Researcher: The target is YciE, a ferritin-like metal-binding protein from Paracoccaceae. The site spans two helical stretches and neighboring loops.

The target sequence is: MKTFNDLFMHFLKDMYFAEQSILKMLPELAAAADDGRLGAVLQGRADETRQQIARLEEAFKALDQKPEGVTCEAILGLLQETEDVLNDGQGKGALQDAGLLACLQAIQHYEIARFNTLGAWARAKGLPAASHLQGALDMANAQHATLDDLAAAIHDSAVAA

The starting minibinder, 94 residues long, is: SRRIRRRLRRELIRQIREMERIKEIVKGDPLYGYLARKTLAFLRRMLEELKNLTPEEEEEFKRRVERSKRRVRRRAKMAVDYDRAVRQAKRHNQ

A model of the two together, with the target as the first chain:
């Protein structure tokens, strides 16, 4: 990466790939959830993720760039760890739910970190993408709050099991 | 035990062949390709472990082979989902 624009665009493309990859995995993750509230959150996450993809597409448009992703090694690793929880467990139950929630929280914090950075850079440079990236960060923070609200109940059930 | 090991080996080879087919189907998708490669590497490592399996380890290894079946079935569904998405994209562009 030779310039600031190269780095910014690389991270933007990373997040486009990441959101698309999360969307592809959500049906499997929702199907694996045992707790009804966790299942409902994952069902609603599909629409939220489509909104994130749309925000990223508006950010590309604002920059006169074609929306496209690059392979994001970080999200591949996080999603593989999520798959490992489902693969290595005994199936649906409180323990699998706690592992799944922990993996979702790690993914969520990756999204927050990247959208925060992209938003801060776009604002500092006065880029027209800034408002769309702020919207993406706001959504990611709201998603984090939702996972936090679930966490006590999900982890208590796993410890009690 | 020798009969059990032979059955386990045959099943792992079947799972590996299935994953090789899945990997080929989904190779155009970076996420699905990645997940397929990781599953295939995992199965190949299990096949190596079987070579040195003790009789005491056989029952747990048998359960691991059953769990890996579920992993392979999830990857097969992934391949179906990929194939459907590719067909839908072709219809839209035509």
């Amino acid at each position: 990466m030779k310039t600031f624009n190269d780095l910014f665009m690389h991270f933007l493309k990373d997040m486009y790939f990441a959101e698309q990859s999360i969307l592809k995995m959500l049906p499997e993750l929702a199907a694996a959830a045992d707790d009804g509230r966790l299942g409902a959150v994952l069902q609603g996450r599909a629409d939220e993720t489509r909104q994130q993809i749309a925000r990223l597409e508006e950010a590309f448009k604002a920059l006169d760039q074609k929306p496209e992703g690059v392979t994001c090694e970080a999200i591949l690793g996080l999603l593989q760890e999520t798959e490992d929880v489902l693969n290595d467990g005994q199936g649906k139950g409180a323990l699998q739910d706690a592992g799944l929630l922990a993996c979702l929280q790690a993914i969520q914090h990756y999204e927050i970190a990247r959208f925060n950075t992209l938003g801060a850079w776009a604002r500092a440079k006065g880029l027209p993408a800034a408002s769309h990236l702020q919207g993406a960060l706001d959504m990611a923070n709201a998603q984090h709050a939702t996972l936090d609200d679930l966490a006590a109940a999900i982890h208590d059930s796993a410890v009690a099991a | 035990s020798r009969r059990i090991r032979r059955r386990l080996r045959r099943e792992l080879i079947r799972q590996i062949r299935e994953m090789e087919r899945i990997k080929e189907i989904v190779k155009g998708d970076p996420l699905y390709g990645y997940l397929a490669r990781k599953t295939l590497a995992f199965l190949r490592r299990m096949l190596e472990e079987l070579k040195n399996l003790t009789p005491e380890e056989e029952e747990e290894f048998k359960r691991r082979v059953e769990r890996s079946k579920r992993r392979v079935r999830r990857r097969a569904k992934m391949a179906v989902d990929y194939d459907r998405a590719v067909r839908q994209a072709k219809r839209h562009n035509q």

How do they meet?

Modeller: All structures and effects on binding here are computed predictions, not measurements. On the binder's second helix, Pro30, Leu31, Tyr32, Tyr34, Leu35 and Lys38 cover target Phe17, Ser21, Lys24, Met25, Leu76 and Gln80. Binder Asp29, in the preceding loop, pairs with target Lys24. Arginines on the binder's third helix reach target Glu28, Glu83, Asp84, Asn87 and Gly89. Each step is compared with the reference, the best design so far.

Researcher: What does Tyr34Leu+Leu35Met+Arg75Asp do?

Modeller: Predicted binding is much weaker. Binder positions 34 and 35 keep target Leu76 and Met25, respectively, but both lose Gln80. Binder Arg75 forms salt bridges with target Glu28 and Glu83, whereas aspartate finds no stable partner. Charge repulsion is plausible, though its share is not isolated.

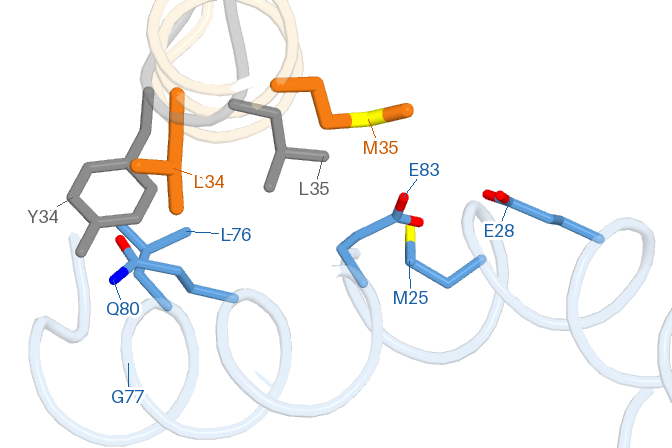
Leu35Met and Tyr34Leu are shown near target Met25, Leu76 and Gln80, with old side chains gray, new ones orange and target residues blue. Each close-up shows one of several predicted models, with close polar atoms joined by dashes; the text counts only contacts that most of the models share.

Researcher: And Pro30Leu+Tyr32Asn+Tyr34Asp?

Modeller: This is computed to be highly unfavorable. The original rings rest against target Phe17, Lys24, Leu76 and Gln80. The variant cannot be placed reliably, so lost nonpolar packing is only an inference.

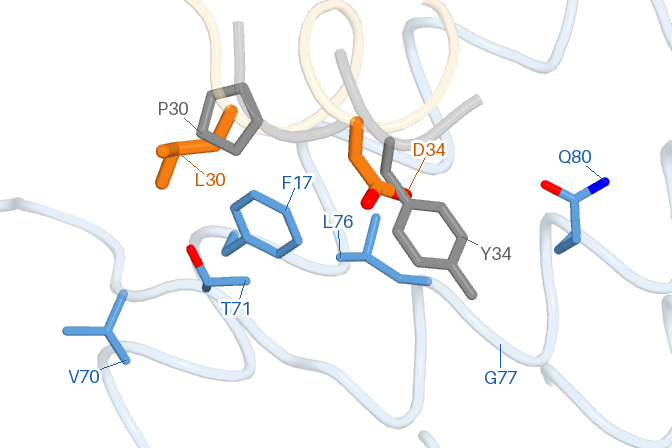
Pro30Leu and Tyr34Asp appear with target Phe17, Leu76 and Gln80.

Researcher: What about Leu31His+Arg71Tyr?

Modeller: Predicted affinity is far lower. Binder Leu31 nestles among target Ser21, Lys24, Met25 and Leu76, while binder Arg71 pairs with target Asp84 and touches Asn87. A polar ring in that patch and a lost charge could both matter, but again no trustworthy arrangement emerges.

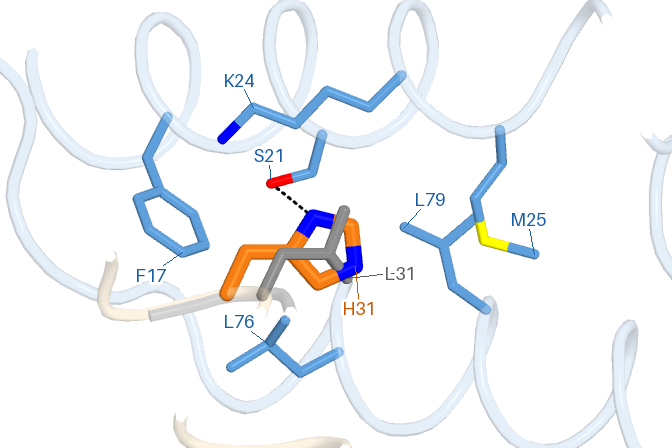
Leu31His is shown with target Ser21, Lys24, Met25 and Leu76.

Researcher: How does Arg75Lys fare?

Modeller: The modelled interaction gets stronger, and this becomes the reference. Lysine keeps both salt bridges to target Glu28 and Glu83, so a positive charge still faces these acids. Binder Arg71 loses its bridge to target Asp84. The contacts do not explain the gain.

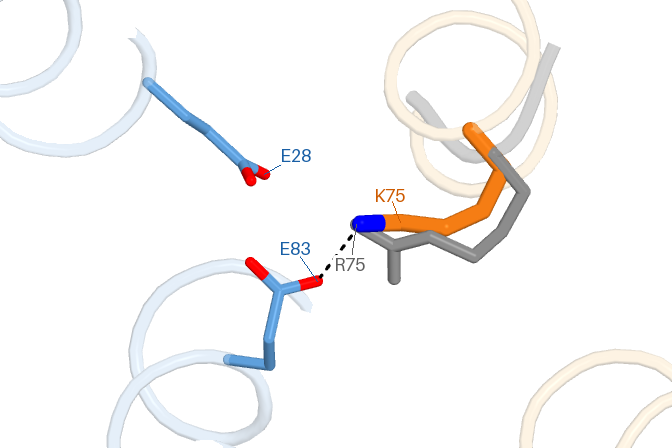
Arg75Lys is shown beside target Glu28 and Glu83.

Researcher: What follows from Tyr34His+Arg67His?

Modeller: It is expected to hurt. Binder His34 keeps target Gln80 but loses Leu76, perhaps because the smaller, more polar ring covers leucine poorly. On the third helix, binder position 67 only grazes the region around target Gly89 with either side chain.

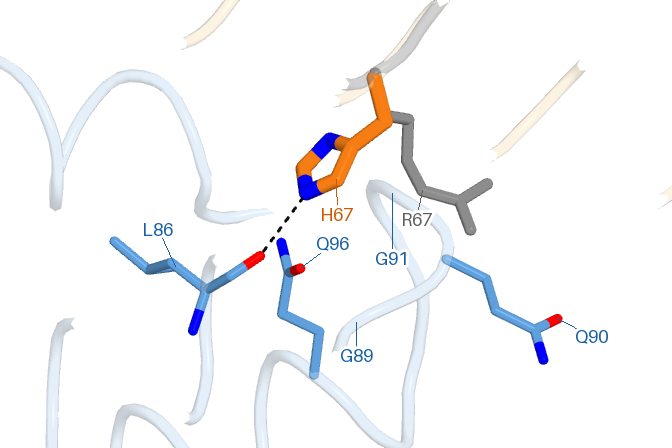
Arg67His appears near target Leu86, Gly89 and Gln90, with the old binder overlaid on the new pose.

Researcher: And Lys38Phe+Arg67Gln+Arg74Glu?

Modeller: Predicted binding is weaker. Binder Arg74 has a salt bridge to target Glu28, a hydrogen bond to Asn87 and contact with Leu86. Glutamate keeps none, possibly repelled by Glu28. The binder shifts, its Phe38 touching target Asp84 as well as Gln80, and its Gln67 bonding to the backbone of target Leu86. These additions apparently fail to compensate.

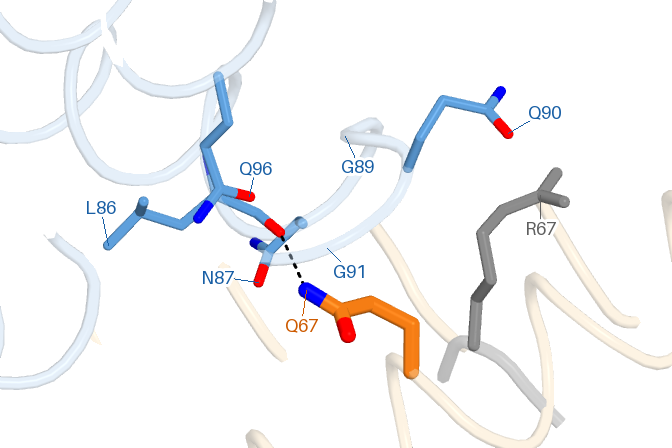
Arg67Gln is shown with target Leu86, Asn87 and Gly89.

Researcher: What does Arg67Asn+Ser68Met do?

Modeller: Predicted affinity is higher, and both changes carry forward. Where arginine only brushes the surface, binder Asn67 hydrogen-bonds to the backbone of target Leu86, Asn87 and Gly89. A short amide seems suited to this helix end, where backbone groups can lack partners. Binder Met68 lies against target Asn87, whereas serine has no lasting contact. Either change could be responsible. Elsewhere, binder Phe42 reaches target Asn87 and binder Arg63 bonds to target Gln90, while binder Arg74 loses its salt bridge and hydrogen bond.

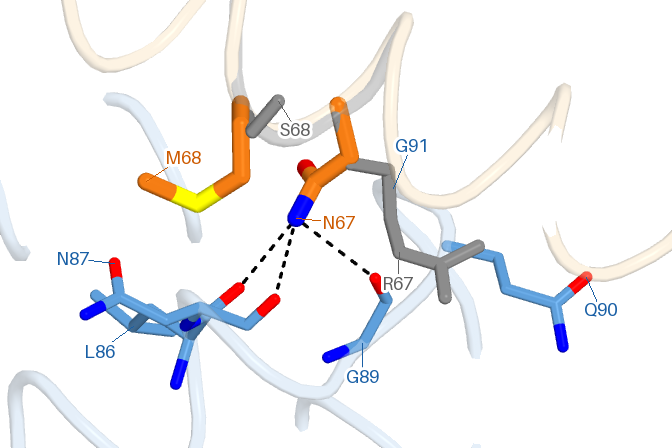
Arg67Asn and Ser68Met appear near target Leu86, Asn87 and Gly89, with the old binder overlaid on the new pose.

Researcher: What about Glu57Asp?

Modeller: Predicted binding is essentially unchanged, so the reference stays. Neither acid at this third-helix position engages the target steadily, which probably makes its length unimportant.

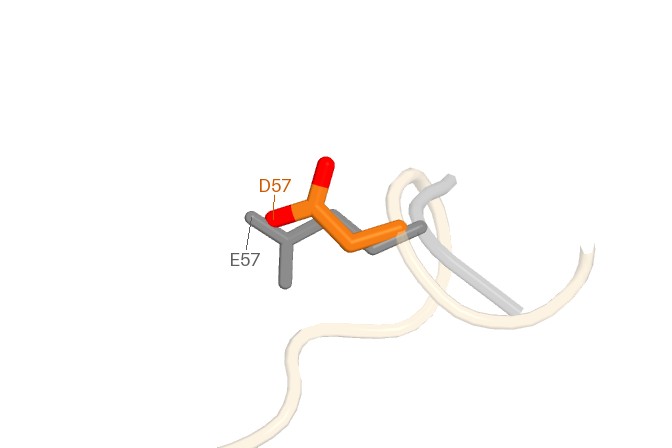
Glu57Asp is shown with no target residue close enough to draw.

Researcher: How does Thr39Gln+Phe42Tyr+Arg64Lys fare?

Modeller: The step is computed to be favorable, and all three changes join the reference. On the binder's second helix, Thr39 merely skims target Glu83, while the longer glutamine hydrogen-bonds to Asn87. Binder Phe42 rests on target Asn87 and Asp88; tyrosine, with its added hydroxyl, stays against Asn87 and bonds to its backbone and to Asp88. Binder position 64 gives up a faint contact with the target loop. The new hydrogen bonds plausibly explain the gain, though no change is isolated.

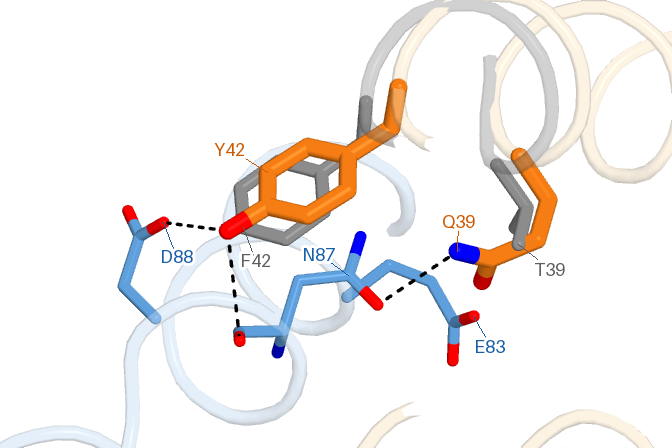
Phe42Tyr and Thr39Gln are shown with target Glu83, Asn87 and Asp88.

Researcher: And Leu31Met+Tyr34Leu+Asn67Gly?

Modeller: The modelled interaction gets weaker. Binder positions 31 and 34 keep their target neighbors, but glycine loses the bonds from binder Asn67 to the target backbone. That loss is a likely cause, and glycine may also loosen the helix.

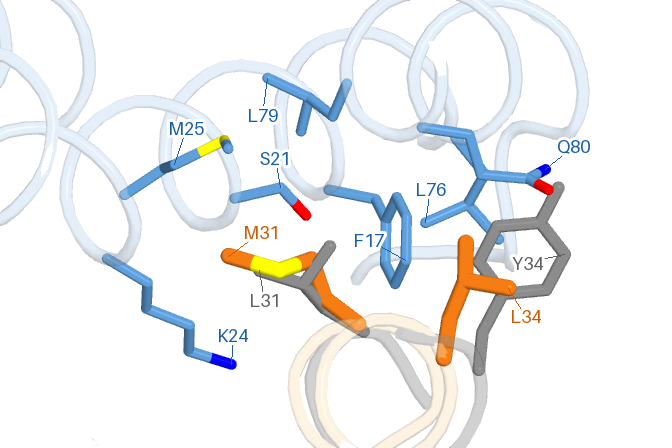
Leu31Met and Tyr34Leu appear with target Met25, Leu76 and Gln80.

Researcher: What does Arg71Lys do?

Modeller: This change is expected to hurt. In the current reference, binder Arg71 bridges target Glu28 and Glu83, lies against Leu86 and Asn87, and hydrogen-bonds to Asn87. Lysine retains bonds to Glu83 and Asn87 but loses Glu28 and the packing. Arginine's broad, flat end group probably spans partners that a single amine cannot.

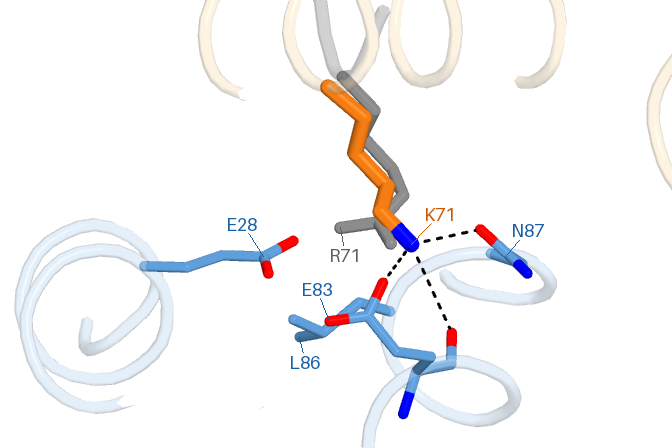
Arg71Lys is shown among target Glu28, Glu83, Leu86 and Asn87.

Researcher: What about Asp29Trp+Arg70His?

Modeller: Predicted affinity is much lower. Tryptophan in the binder loop touches target Lys24 but cannot replace aspartate's salt bridge. Binder position 70 loses only a glancing contact with target Gln90 and Gly91, making the broken charge pair the likelier cause.

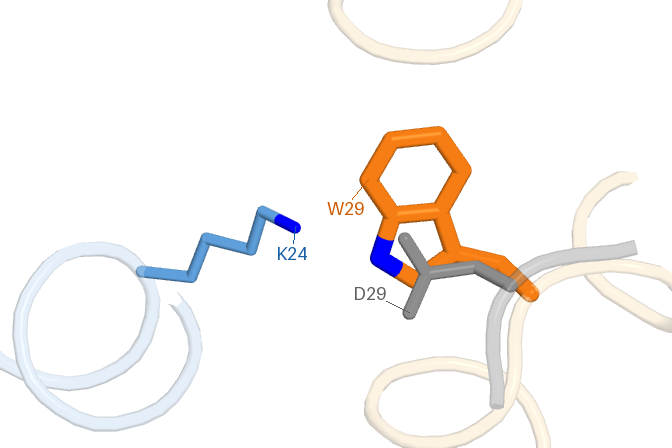
Asp29Trp is shown beside target Lys24.

Researcher: And Tyr34Phe?

Modeller: The modelled interaction stays about the same, and the reference keeps tyrosine. Both rings cover target Leu76 and Gln80, suggesting that the hydroxyl adds little here.

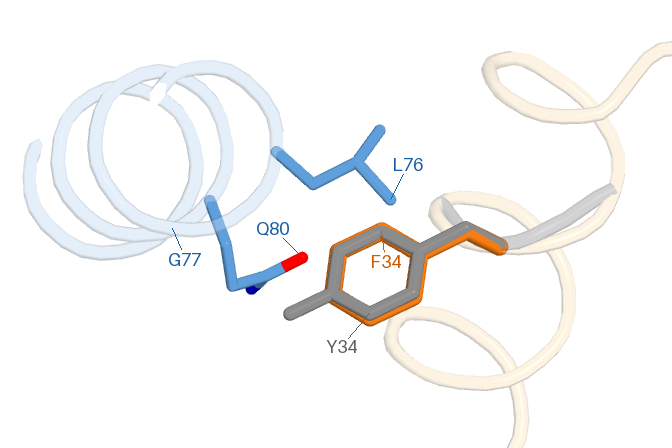
Tyr34Phe appears with target Leu76, Gly77 and Gln80.

Researcher: How does Tyr34Glu+Leu35Met+Lys38Glu fare?

Modeller: It is computed to be unfavorable. Binder position 34 lets go of target Leu76 and Gln80. Binder Met35 trades target Met25 for Leu79 and Glu83, while binder positions 35 and 38 both still touch target Gln80. Losing the ring may be costly, as may adding acids near an acidic surface.

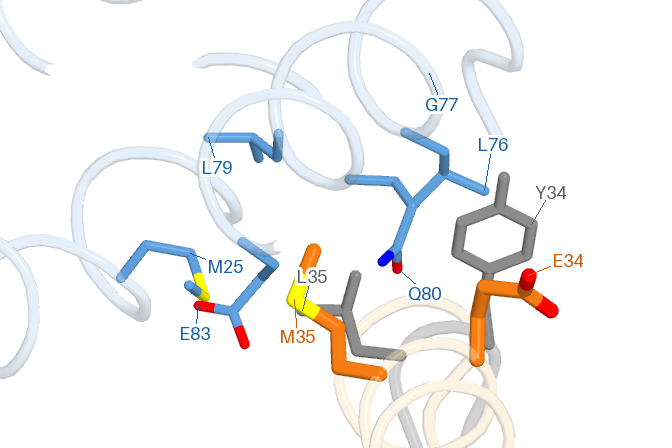
Leu35Met and Tyr34Glu are shown with target Met25, Leu76, Leu79, Gln80 and Glu83.

Researcher: What follows from Tyr34Leu+Leu35His+Tyr42His?

Modeller: Predicted binding is far weaker. Binder Leu34 scarcely reaches target Leu76 and Gln80. Binder His35 adds target Leu79 and Glu83 as neighbors, but puts a polar ring against nonpolar Met25. Binder His42 keeps the backbone bond to target Asn87 but not the bond to Asp88, and binder Gln39 and Asn67 also lose bonds to target Asn87. Both parts of the interface may suffer.

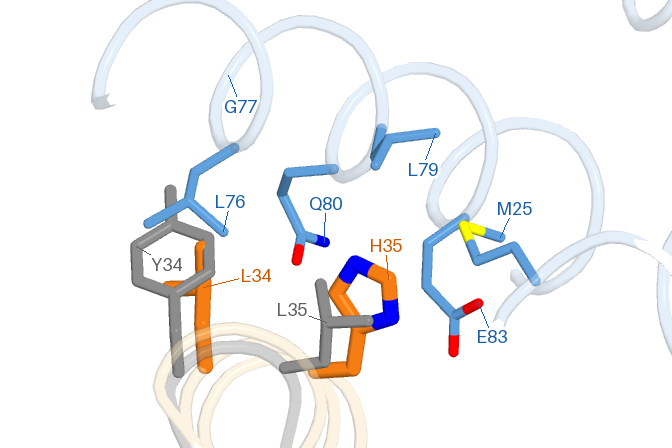
Leu35His and Tyr34Leu appear with target Met25, Leu76, Leu79 and Gln80.

Researcher: And Leu31Phe+Tyr34Leu+Arg74Lys?

Modeller: The modelled interaction gets much weaker. All three positions keep their partners, and binder Phe31 adds target Leu79. However, binder Leu35 loses target Met25 and Gln80, and binder Lys75 loses its bridge to target Glu28. The bulkier ring may disturb the surrounding fit, though the other changes could contribute.

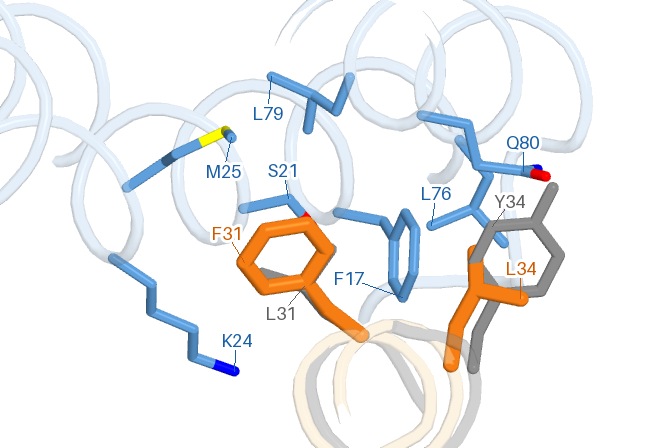
Leu31Phe and Tyr34Leu are shown with target Met25, Leu76, Leu79 and Gln80.

Researcher: What does Arg71His do?

Modeller: Predicted affinity is lower. Histidine hydrogen-bonds to target Glu83 and Asn87 and touches Leu86, but forms neither of arginine's salt bridges. Taken with the lysine result, this suggests that both charge and shape matter here.

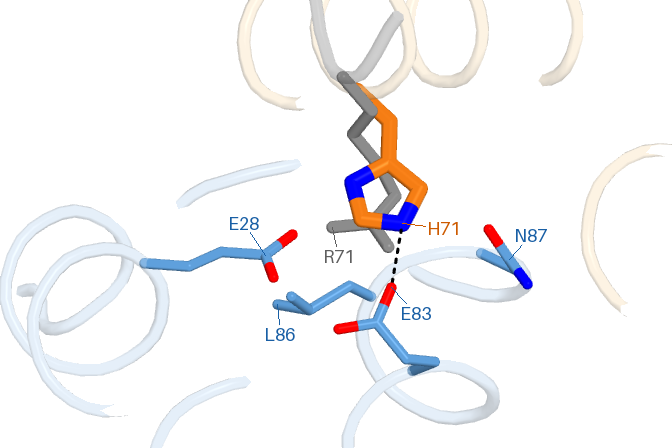
Arg71His is shown among target Glu28, Glu83, Leu86 and Asn87.

Researcher: Which design is best overall?

Modeller: It is the one carrying Thr39Gln+Phe42Tyr+Arg64Lys+Arg67Asn+Ser68Met+Arg75Lys. Its predicted binding is much stronger than the starting design's, and its interface is modelled with confidence.

Its sequence is: SRRIRRRLRRELIRQIREMERIKEIVKGDPLYGYLARKQLAYLRRMLEELKNLTPEEEEEFKRKVENMKRRVRRKAKMAVDYDRAVRQAKRHNQ

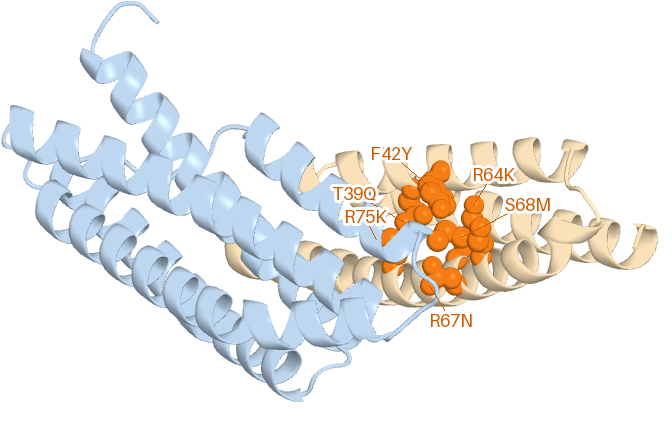
The final complex shows the target in pale blue and the binder in pale orange, with side chains that differ from the start as orange spheres.

Researcher: What does this target want from a binder?

Modeller: The predictions favor nonpolar cover for target Met25, Leu76 and Gln80, from leucines at binder positions 31 and 35 and tyrosine or phenylalanine at 34. Beside them, binder Asp29 pairs with target Lys24. Target Glu28 and Glu83 call for positive charges, with arginine preferred at binder position 71 and lysine at 75. Around target Leu86 to Gly89, the predictions favor hydrogen bonds from binder Gln39, Tyr42 and Asn67, with Met68 packed alongside.

They disfavor designs with acids at binder positions 34, 74 or 75, histidine at 31, 34 or 35, bulky rings at 29 or 31, or glycine at 67. Most of these preferences come from combined changes, so the firmest are those seen singly: Arg71, Lys75 and the dispensable hydroxyl of Tyr34 on the binder.